# A nanobody against the helical face of nigroxin B

The surface this nanobody covers is built mostly of helices, where charged side chains lie among nonpolar ones. It belongs to basic phospholipase A2 nigroxin B, from the coral snake Micrurus nigrocinctus. Every structure here, and every rise or fall in binding, is computed rather than measured.

Target: NLIDFKNMIKCTNTRHWVSFTNYGCYCGYGGSGTPVDELDKCCQVHDKCYDTAKHVCKCSPSMTMYSYDCSEGKLTCKDNNTKCKDFVCNCDRTAALCFAKAPYNNKNFKIDPTKGCQ

Starting nanobody: QLQLVESGGGLVQPGGSLRLSCEASGSIDSILDMAWYRQAPGKQRELVAWISSSGNTLYADSVKGRFTISRDNAKNTVYLQMNSLRPEDTAIYYCAAKYFESSSVDYHWGKGTPVTVSS

Co-folded model of the target and the binder:
């Protein structure tokens, strides 16, 4: 769920998780247009991953609780996850690791989507 | 090292079966999840089947009960067994994989193998 995802970000990133809640065209609520940078691409892929979870395994990704471990910066999805939980865990893990490596551009935080997200 | 090679496509009559294979160029144990996608002419790629590192599977509704995804770690290979094929299954089938250590958000894709279901 979103609390699990928040905690994954906290474990893998030095930047506070709030920094990723309204960034570019895809990080946060909804999304459209061309991603503005590499971090925004991370979010676009995450949004598509969640869309797949909703349509294929018929679960709500934001509310799906899964099992994961994050020790010494190593983030893993546990083997005891059932089908949809496992899929959503992998969506969130991929995004958290992507966030950790992508450059963060302060100018792209809280942009106006009507002016750059076609 | 990042290559996925599909095989097993072809022409088959409705009601027939095919088994697609996807051989990975690296150790399949380093692969987080694998999937088969398909793309019919003029349509976007769609997920067909997915398998995680722990063996969990998901299927598109259109293929449930007819297709089975499996993996053989000894052969670095994932399979898609396609039974009771229908004309609407006609597409190019793509293998996709994501590695445990990859920072990439995108799947690594094979070249695709065409499947035609026609009388």
């Amino acid at each position: 769920n979103l609390i699990d995802f928040k905690n994954m970000i906290k474990c893998t990133n030095t930047r506070h998780w709030v920094s990723f809640t309204n960034y570019g065209c895809y990080c946060g609520y909804g999304g459209s247009g061309t991603p503005v940078d590499e971090l925004d691409k991370c979010c676009q892929v995450h949004d598509k991953c969640y869309d797949t979870a909703k349509h294929v395994c018929k679960c709500s990704p934001s509310m799906t609780m899964y099992s994961y471990d994050c020790s010494e910066g190593k983030l893993t999805c546990k083997d005891n996850n059932t089908k949809c939980k496992d899929f959503v865990c992998n969506c969130d893990r991929t995004a958290a690791l992507c966030f950790a490596k992508a450059p963060y551009n302060n100018k792209n935080f809280k942009i106006d989507p009507t002016k750059g997200c076609q | 090292q990042l290559q996925l090679v599909e095989s097993g496509g072809g022409l088959v009559q409705p009601g027939g079966s095919l088994r697609l294979s996807c051989e990975a160029s690296g150790s399949i144990d380093s692969i987080l999840d694998m999937a088969w996608y398909r793309q019919a002419p003029g349509k976007q790629r769609e997920l067909v089947a997915w398998i995680s590192s722990s063996g969990n599977t998901l299927y598109a509704d259109s293929v449930k009960g007819r297709f089975t995804i499996s993996r053989d770690n000894a052969k670095n290979t994932v399979y898609l067994q396609m039974n009771s094929l229908r004309p609407e299954d006609t597409a190019i089938y793509y293998c996709a994989a994501k590695y445990f250590e990859s920072s990439s958000v995108d799947y690594h894709w094979g070249k695709g193998t065409p499947v035609t279901v026609s009388s």

Numbering runs sequentially along each chain, without an antibody scheme. All mutations are in the binder, whose binding loops are CDR1, CDR2 and CDR3. The starting design is the first running best.

## CDR3 and CDR2

Q: What happens with alanine in place of Tyr99, in CDR3?

A: Predicted binding is about the same, and Tyr99 stays. Neither design can be placed reliably on the target, so contacts cannot tell us what the ring does.

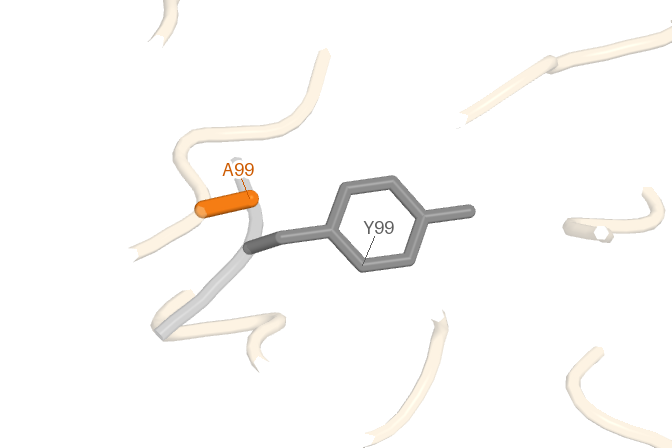
Alanine (orange) in place of Tyr99 (gray), with no target residue, blue in other close-ups, near enough to draw. Dashes in these pictures mark polar contacts in a single prediction; a bond that most other predictions lack is treated as absent in the text.

Q: How about aspartate in place of both Leu58, in CDR2, and Ser104, in CDR3?

A: Computed binding goes down, so both are dropped. There is no dependable pose to explain why, but adding negative charge does not automatically suit a basic target.

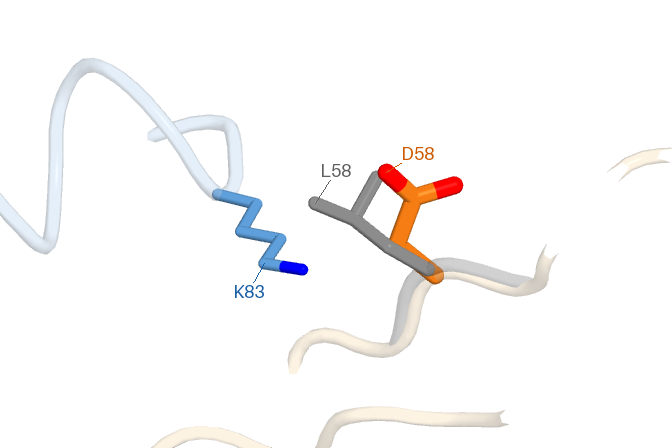
Aspartate in place of Leu58 near target Lys83, with the old binder laid onto the new pose.

Q: And tyrosine in place of Ser104, with leucine in place of Asp106?

A: Predicted binding is weaker than for the starting design, which we keep. CDR3 gains bulk and loses a negative charge, but its position is too uncertain to blame either change.

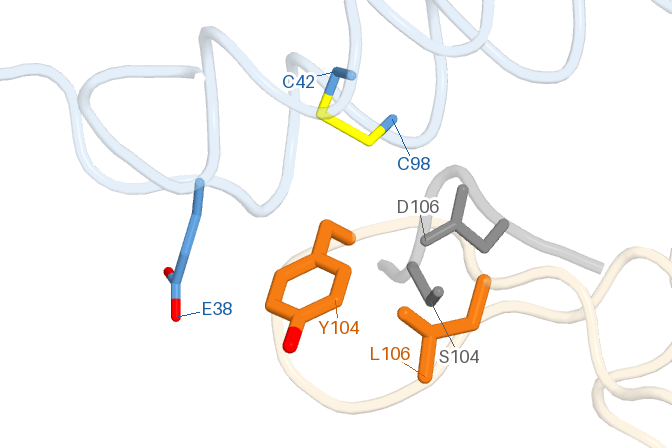
Tyrosine in place of Ser104 and leucine in place of Asp106 near target Glu38, Cys42 and Cys98, with the old binder laid onto the new pose.

Q: What of alanine in place of Ser54, in CDR2, with glutamate in place of Ser104?

A: The pair lowers computed binding and is set aside. One mutation removes a hydroxyl and the other brings in a longer, charged side chain. Without a trustworthy pose, the cause stays open.

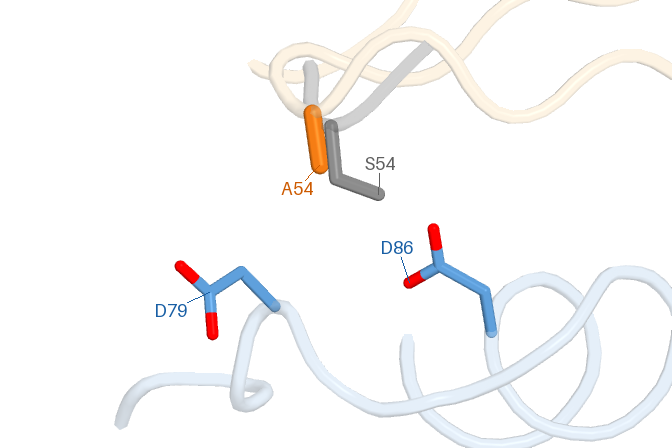
Alanine in place of Ser54 near target Asp79 and Asp86.

## The loops around target Phe87, Arg93 and Thr94

Q: What follows from lysine in place of Leu32, in CDR1, and tryptophan in place of Phe100, in CDR3?

A: Predicted binding is weaker, and neither is kept. The variant adds a positive charge and a larger ring, and again offers no reliable contacts to interpret.

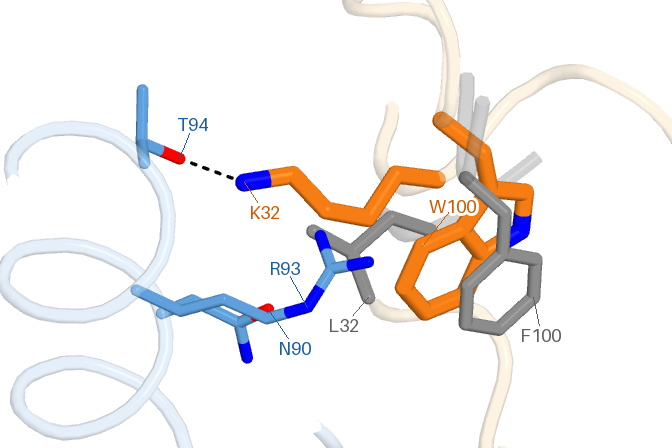
Tryptophan in place of Phe100 and lysine in place of Leu32 near target Asn90, Arg93 and Thr94.

Q: What if we put glutamine in place of Leu32 and isoleucine in place of Leu58?

A: Computed binding goes up, and this becomes the running best. The binder now has a well-defined pose. Gln32 hydrogen-bonds to target Arg93, as a leucine side chain cannot, while Ile58 rests on a nonpolar patch of target Val56, Cys57 and Phe87. Both pairings make chemical sense, but this variant cannot divide the credit.

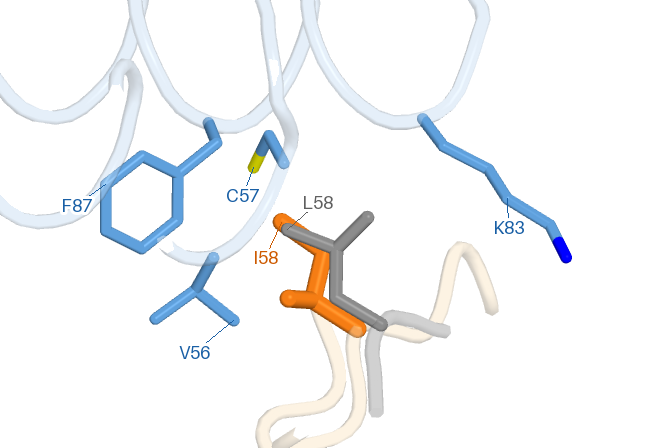
Isoleucine in place of Leu58 near target Val56, Cys57, Lys83 and Phe87.

Q: How does serine in place of Lys98, in CDR3, fare?

A: Predicted binding is far weaker, so Lys98 stays. The lysine lies against target Thr94, and with serine the whole pose becomes uncertain. Serine may be too short to fill that space, though the lost charge could also matter.

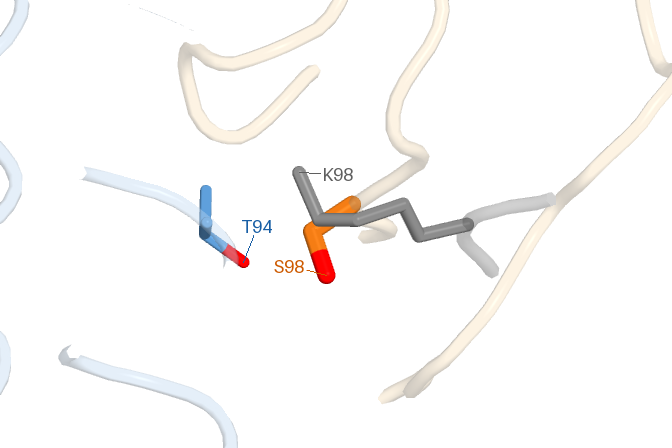
Serine in place of Lys98 near target Thr94.

Q: What about leucine in place of Gln32, together with alanine in place of Tyr99?

A: Computed binding goes down, and the running best stands. Leu32 touches target Thr94, but the glutamine's hydrogen bond to target Arg93 is gone, as is one from the backbone of binder Phe100. New packing of binder Ile58 on target Lys83, and of Phe100 on target Leu97, apparently does not compensate. Position 99 makes no lasting contact in either design, yet it may share the blame.

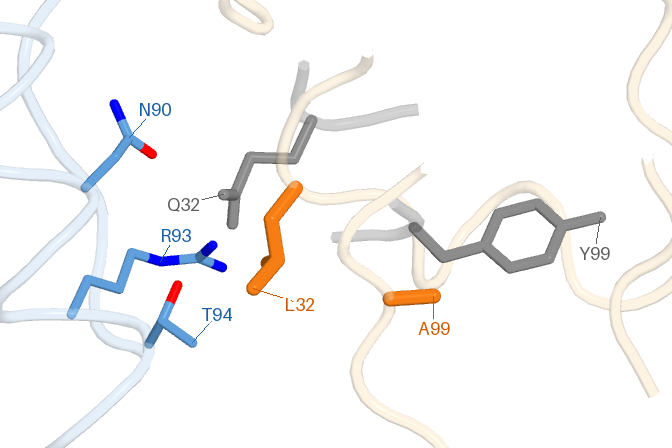
Leucine in place of Gln32 and alanine in place of Tyr99, shown with target Asn90, Arg93 and Thr94.

## CDR2 at target Asp86, and the middle of CDR3

Q: What do glutamine in place of Asn56 and glycine in place of Ser103 do?

A: They make predicted binding much weaker and are discarded. In the running best, Asn56 sits against target Lys83 and Asp86, hydrogen-bonding to that aspartate and to the backbone of target Asn81. Ser103 leans on target Lys101. The variant has no settled pose, perhaps because the longer amide fits poorly or glycine loosens CDR3.

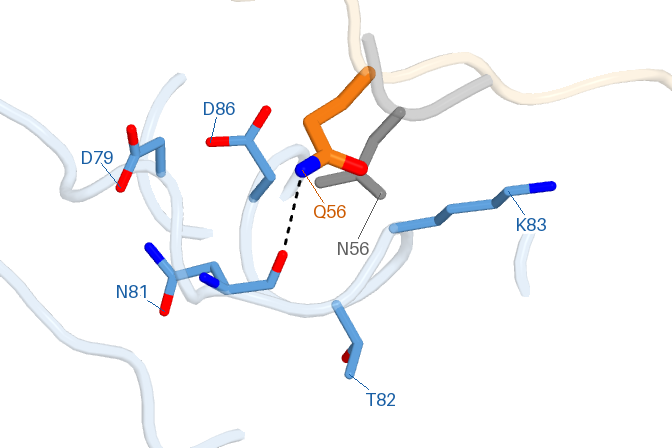
Glutamine in place of Asn56 near target Asn81, Lys83 and Asp86.

Q: And serine in place of Asn56, alone?

A: Computed binding holds about level, so the running best is unchanged. Serine keeps the hydrogen bonds to target Asn81 and Asp86. It gives up contact with target Lys83, which binder Ile58 picks up. A small hydroxyl seems able to do the amide's job.

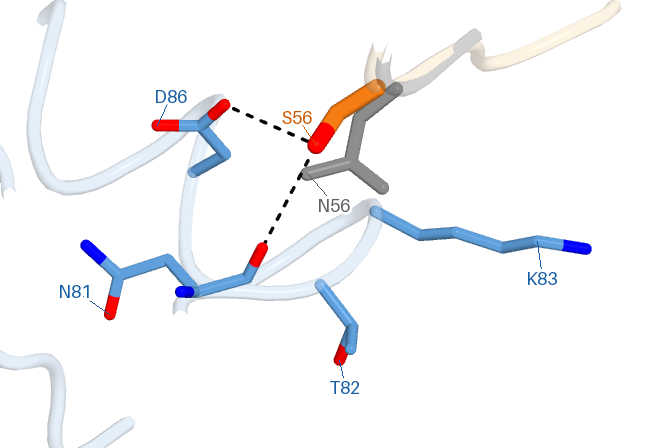
Serine in place of Asn56 near target Asn81, Thr82, Lys83 and Asp86.

Q: What comes of isoleucine in place of Asn56, with arginine in place of Tyr59?

A: Computed binding goes down sharply, and neither carries forward. The pose is no longer dependable. Isoleucine's side chain cannot make the asparagine's hydrogen bonds, which is a plausible cause. Tyr59 only grazes target Val56, but a new charge there could also contribute.

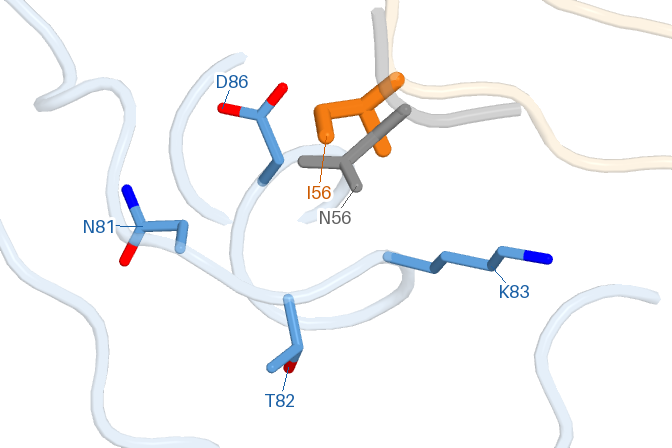
Isoleucine in place of Asn56 near target Asn81, Lys83 and Asp86.

Q: What if serine in place of Asn56 comes with glycine in place of Ser102?

A: Predicted binding is far stronger, and both mutations join the running best. Ser102 had no steady partner, Gly102 just brushes target Lys101, and Ser56 rests on target Asp86 without the asparagine's hydrogen bonds. Elsewhere, binder Leu47, Ile58 and Lys98 gain packing on target Val56, Lys83 and Val45, respectively. Binder Ser54 loses its hold on target Asp79 and Asp86, and binder Phe100 its backbone bond to target Arg93.

Since Ser56 alone changed little, glycine appears decisive, by itself or in concert with Ser56. Its backbone freedom may let CDR3 bend and the binder reseat.

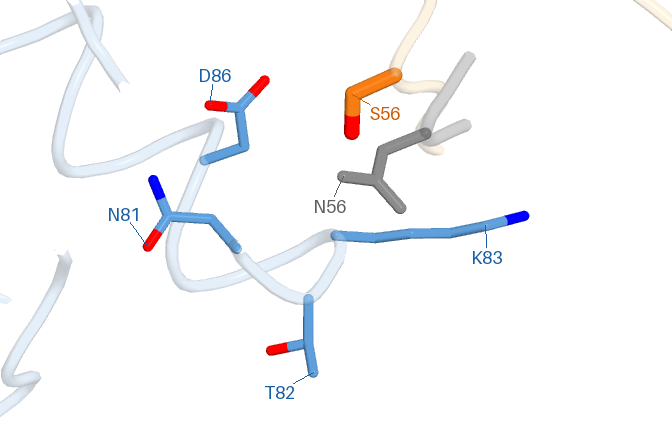
Serine in place of Asn56, shown with target Asn81, Lys83 and Asp86.

## CDR3 toward target Lys41, and CDR2 at target Phe87

Q: In this background, what does alanine in place of Tyr99 do?

A: Predicted binding is far weaker, so the tyrosine remains. The pose becomes unreliable, although Tyr99 has no persistent target contact to lose. The ring may support a CDR3 shape that matters here but counted for little in the starting design, whose pose was already uncertain.

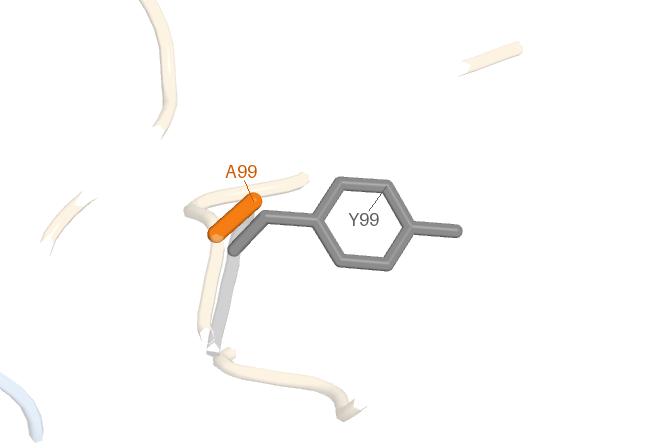
Alanine in place of Tyr99, with the variant laid onto the earlier design's pose and no target residue near enough to draw.

Q: How about asparagine in place of Ser54 and tyrosine in place of Asp106?

A: Computed binding goes down steeply, and both are left behind. Ser54 now only skims target Asp86, whereas Asp106 lies against target Lys41 and forms a salt bridge with it. Neutral tyrosine cannot replace that charge pair, which may explain why no clear pose remains, though Asn54 could play a part.

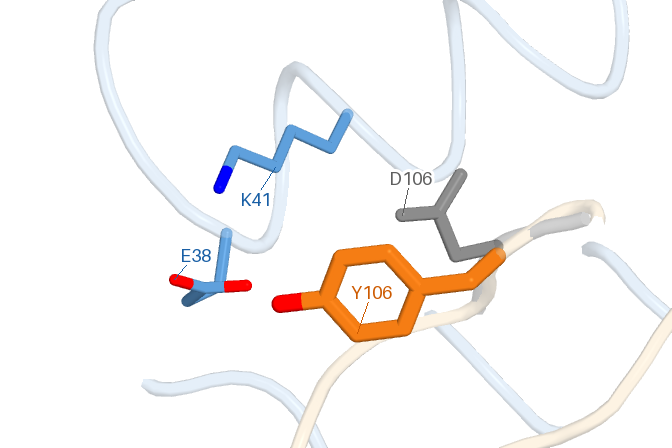
Tyrosine in place of Asp106 near target Glu38 and Lys41.

Q: What happens with leucine in place of Ile58?

A: Predicted binding is stronger, making this the running best. Isoleucine touches target Cys57, Lys83 and Phe87. Leucine keeps these and adds target Val56 and Cys84, while the binder's framework Leu47 reaches target Thr52. Branching farther from the backbone seems to suit this patch. That suggests Gln32 drove the earlier gain it shared with Ile58, although the background has since changed.

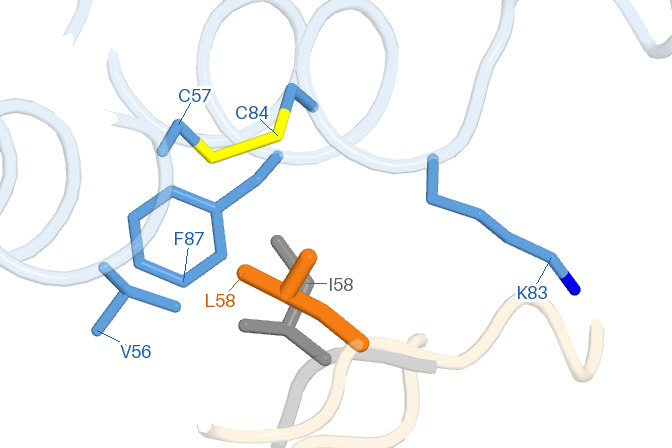
Leucine in place of Ile58 near target Val56, Cys57, Lys83, Cys84 and Phe87.

Q: And threonine in place of Ser103, with arginine in place of Ser104?

A: Computed binding goes far down, so both serines stay. Ser103 makes a backbone-to-backbone hydrogen bond with target Ala102, and Ser104 bonds to the backbone of target Glu38. Thr103 instead hydrogen-bonds to that glutamate and touches target Lys101, while Arg104 rests on the glutamate without a salt bridge. Binder Leu58 also loses target Lys83. The extra bulk may keep the loop from approaching the target's backbone.

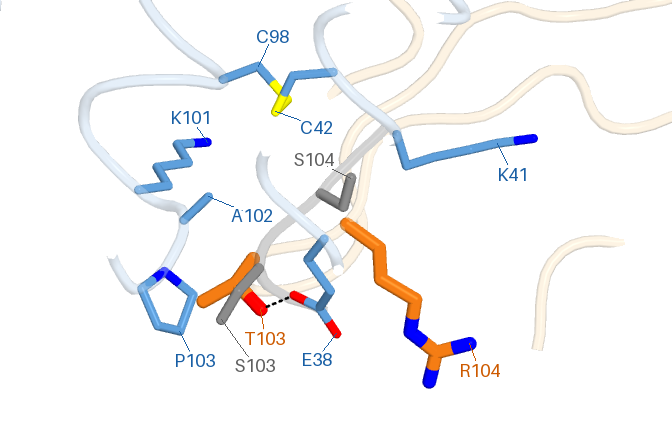
Threonine in place of Ser103 and arginine in place of Ser104 near target Glu38, Lys101 and Ala102.

## The whole interface

The overall best has glutamine in place of Leu32, serine in place of Asn56 and glycine in place of Ser102, with leucine again at position 58. Its predicted binding is far stronger than the starting design's, and its interface is modelled with confidence.

Best design: QLQLVESGGGLVQPGGSLRLSCEASGSIDSIQDMAWYRQAPGKQRELVAWISSSGSTLYADSVKGRFTISRDNAKNTVYLQMNSLRPEDTAIYYCAAKYFEGSSVDYHWGKGTPVTVSS

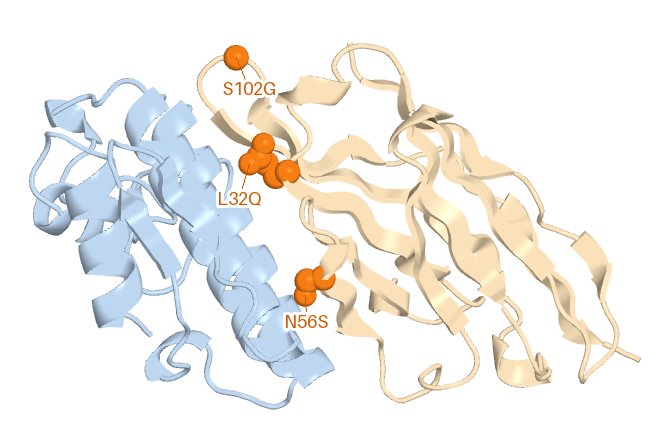
The final complex, with the target pale blue, the binder pale orange and side chains that differ from the start as orange spheres.

The predictions favor a binder that lays nonpolar side chains along the target's helices. Binder Leu47, Trp50 and Leu58 cover the patch around target Val56 and Phe87. Binder Phe100, Val105, Tyr107 and the long chain of Lys98 together cover target Val45, Thr94, Leu97 and Cys98.

Around this packing they favor matched polar groups: Gln32 for target Arg93, a small Ser56 for target Asp86, Thr57 for target Lys83 and an acidic Asp106 for target Lys41. In CDR3 they favor the ring of Tyr99, a flexible Gly102, and serines at 103 and 104 that lie against the target's backbone.

They disfavor trimming binder Lys98 or Tyr99 once the pose is established. Larger residues at binder positions 56 and 104, and loss of the charge at 106, also look best avoided, though that evidence comes only from paired mutations.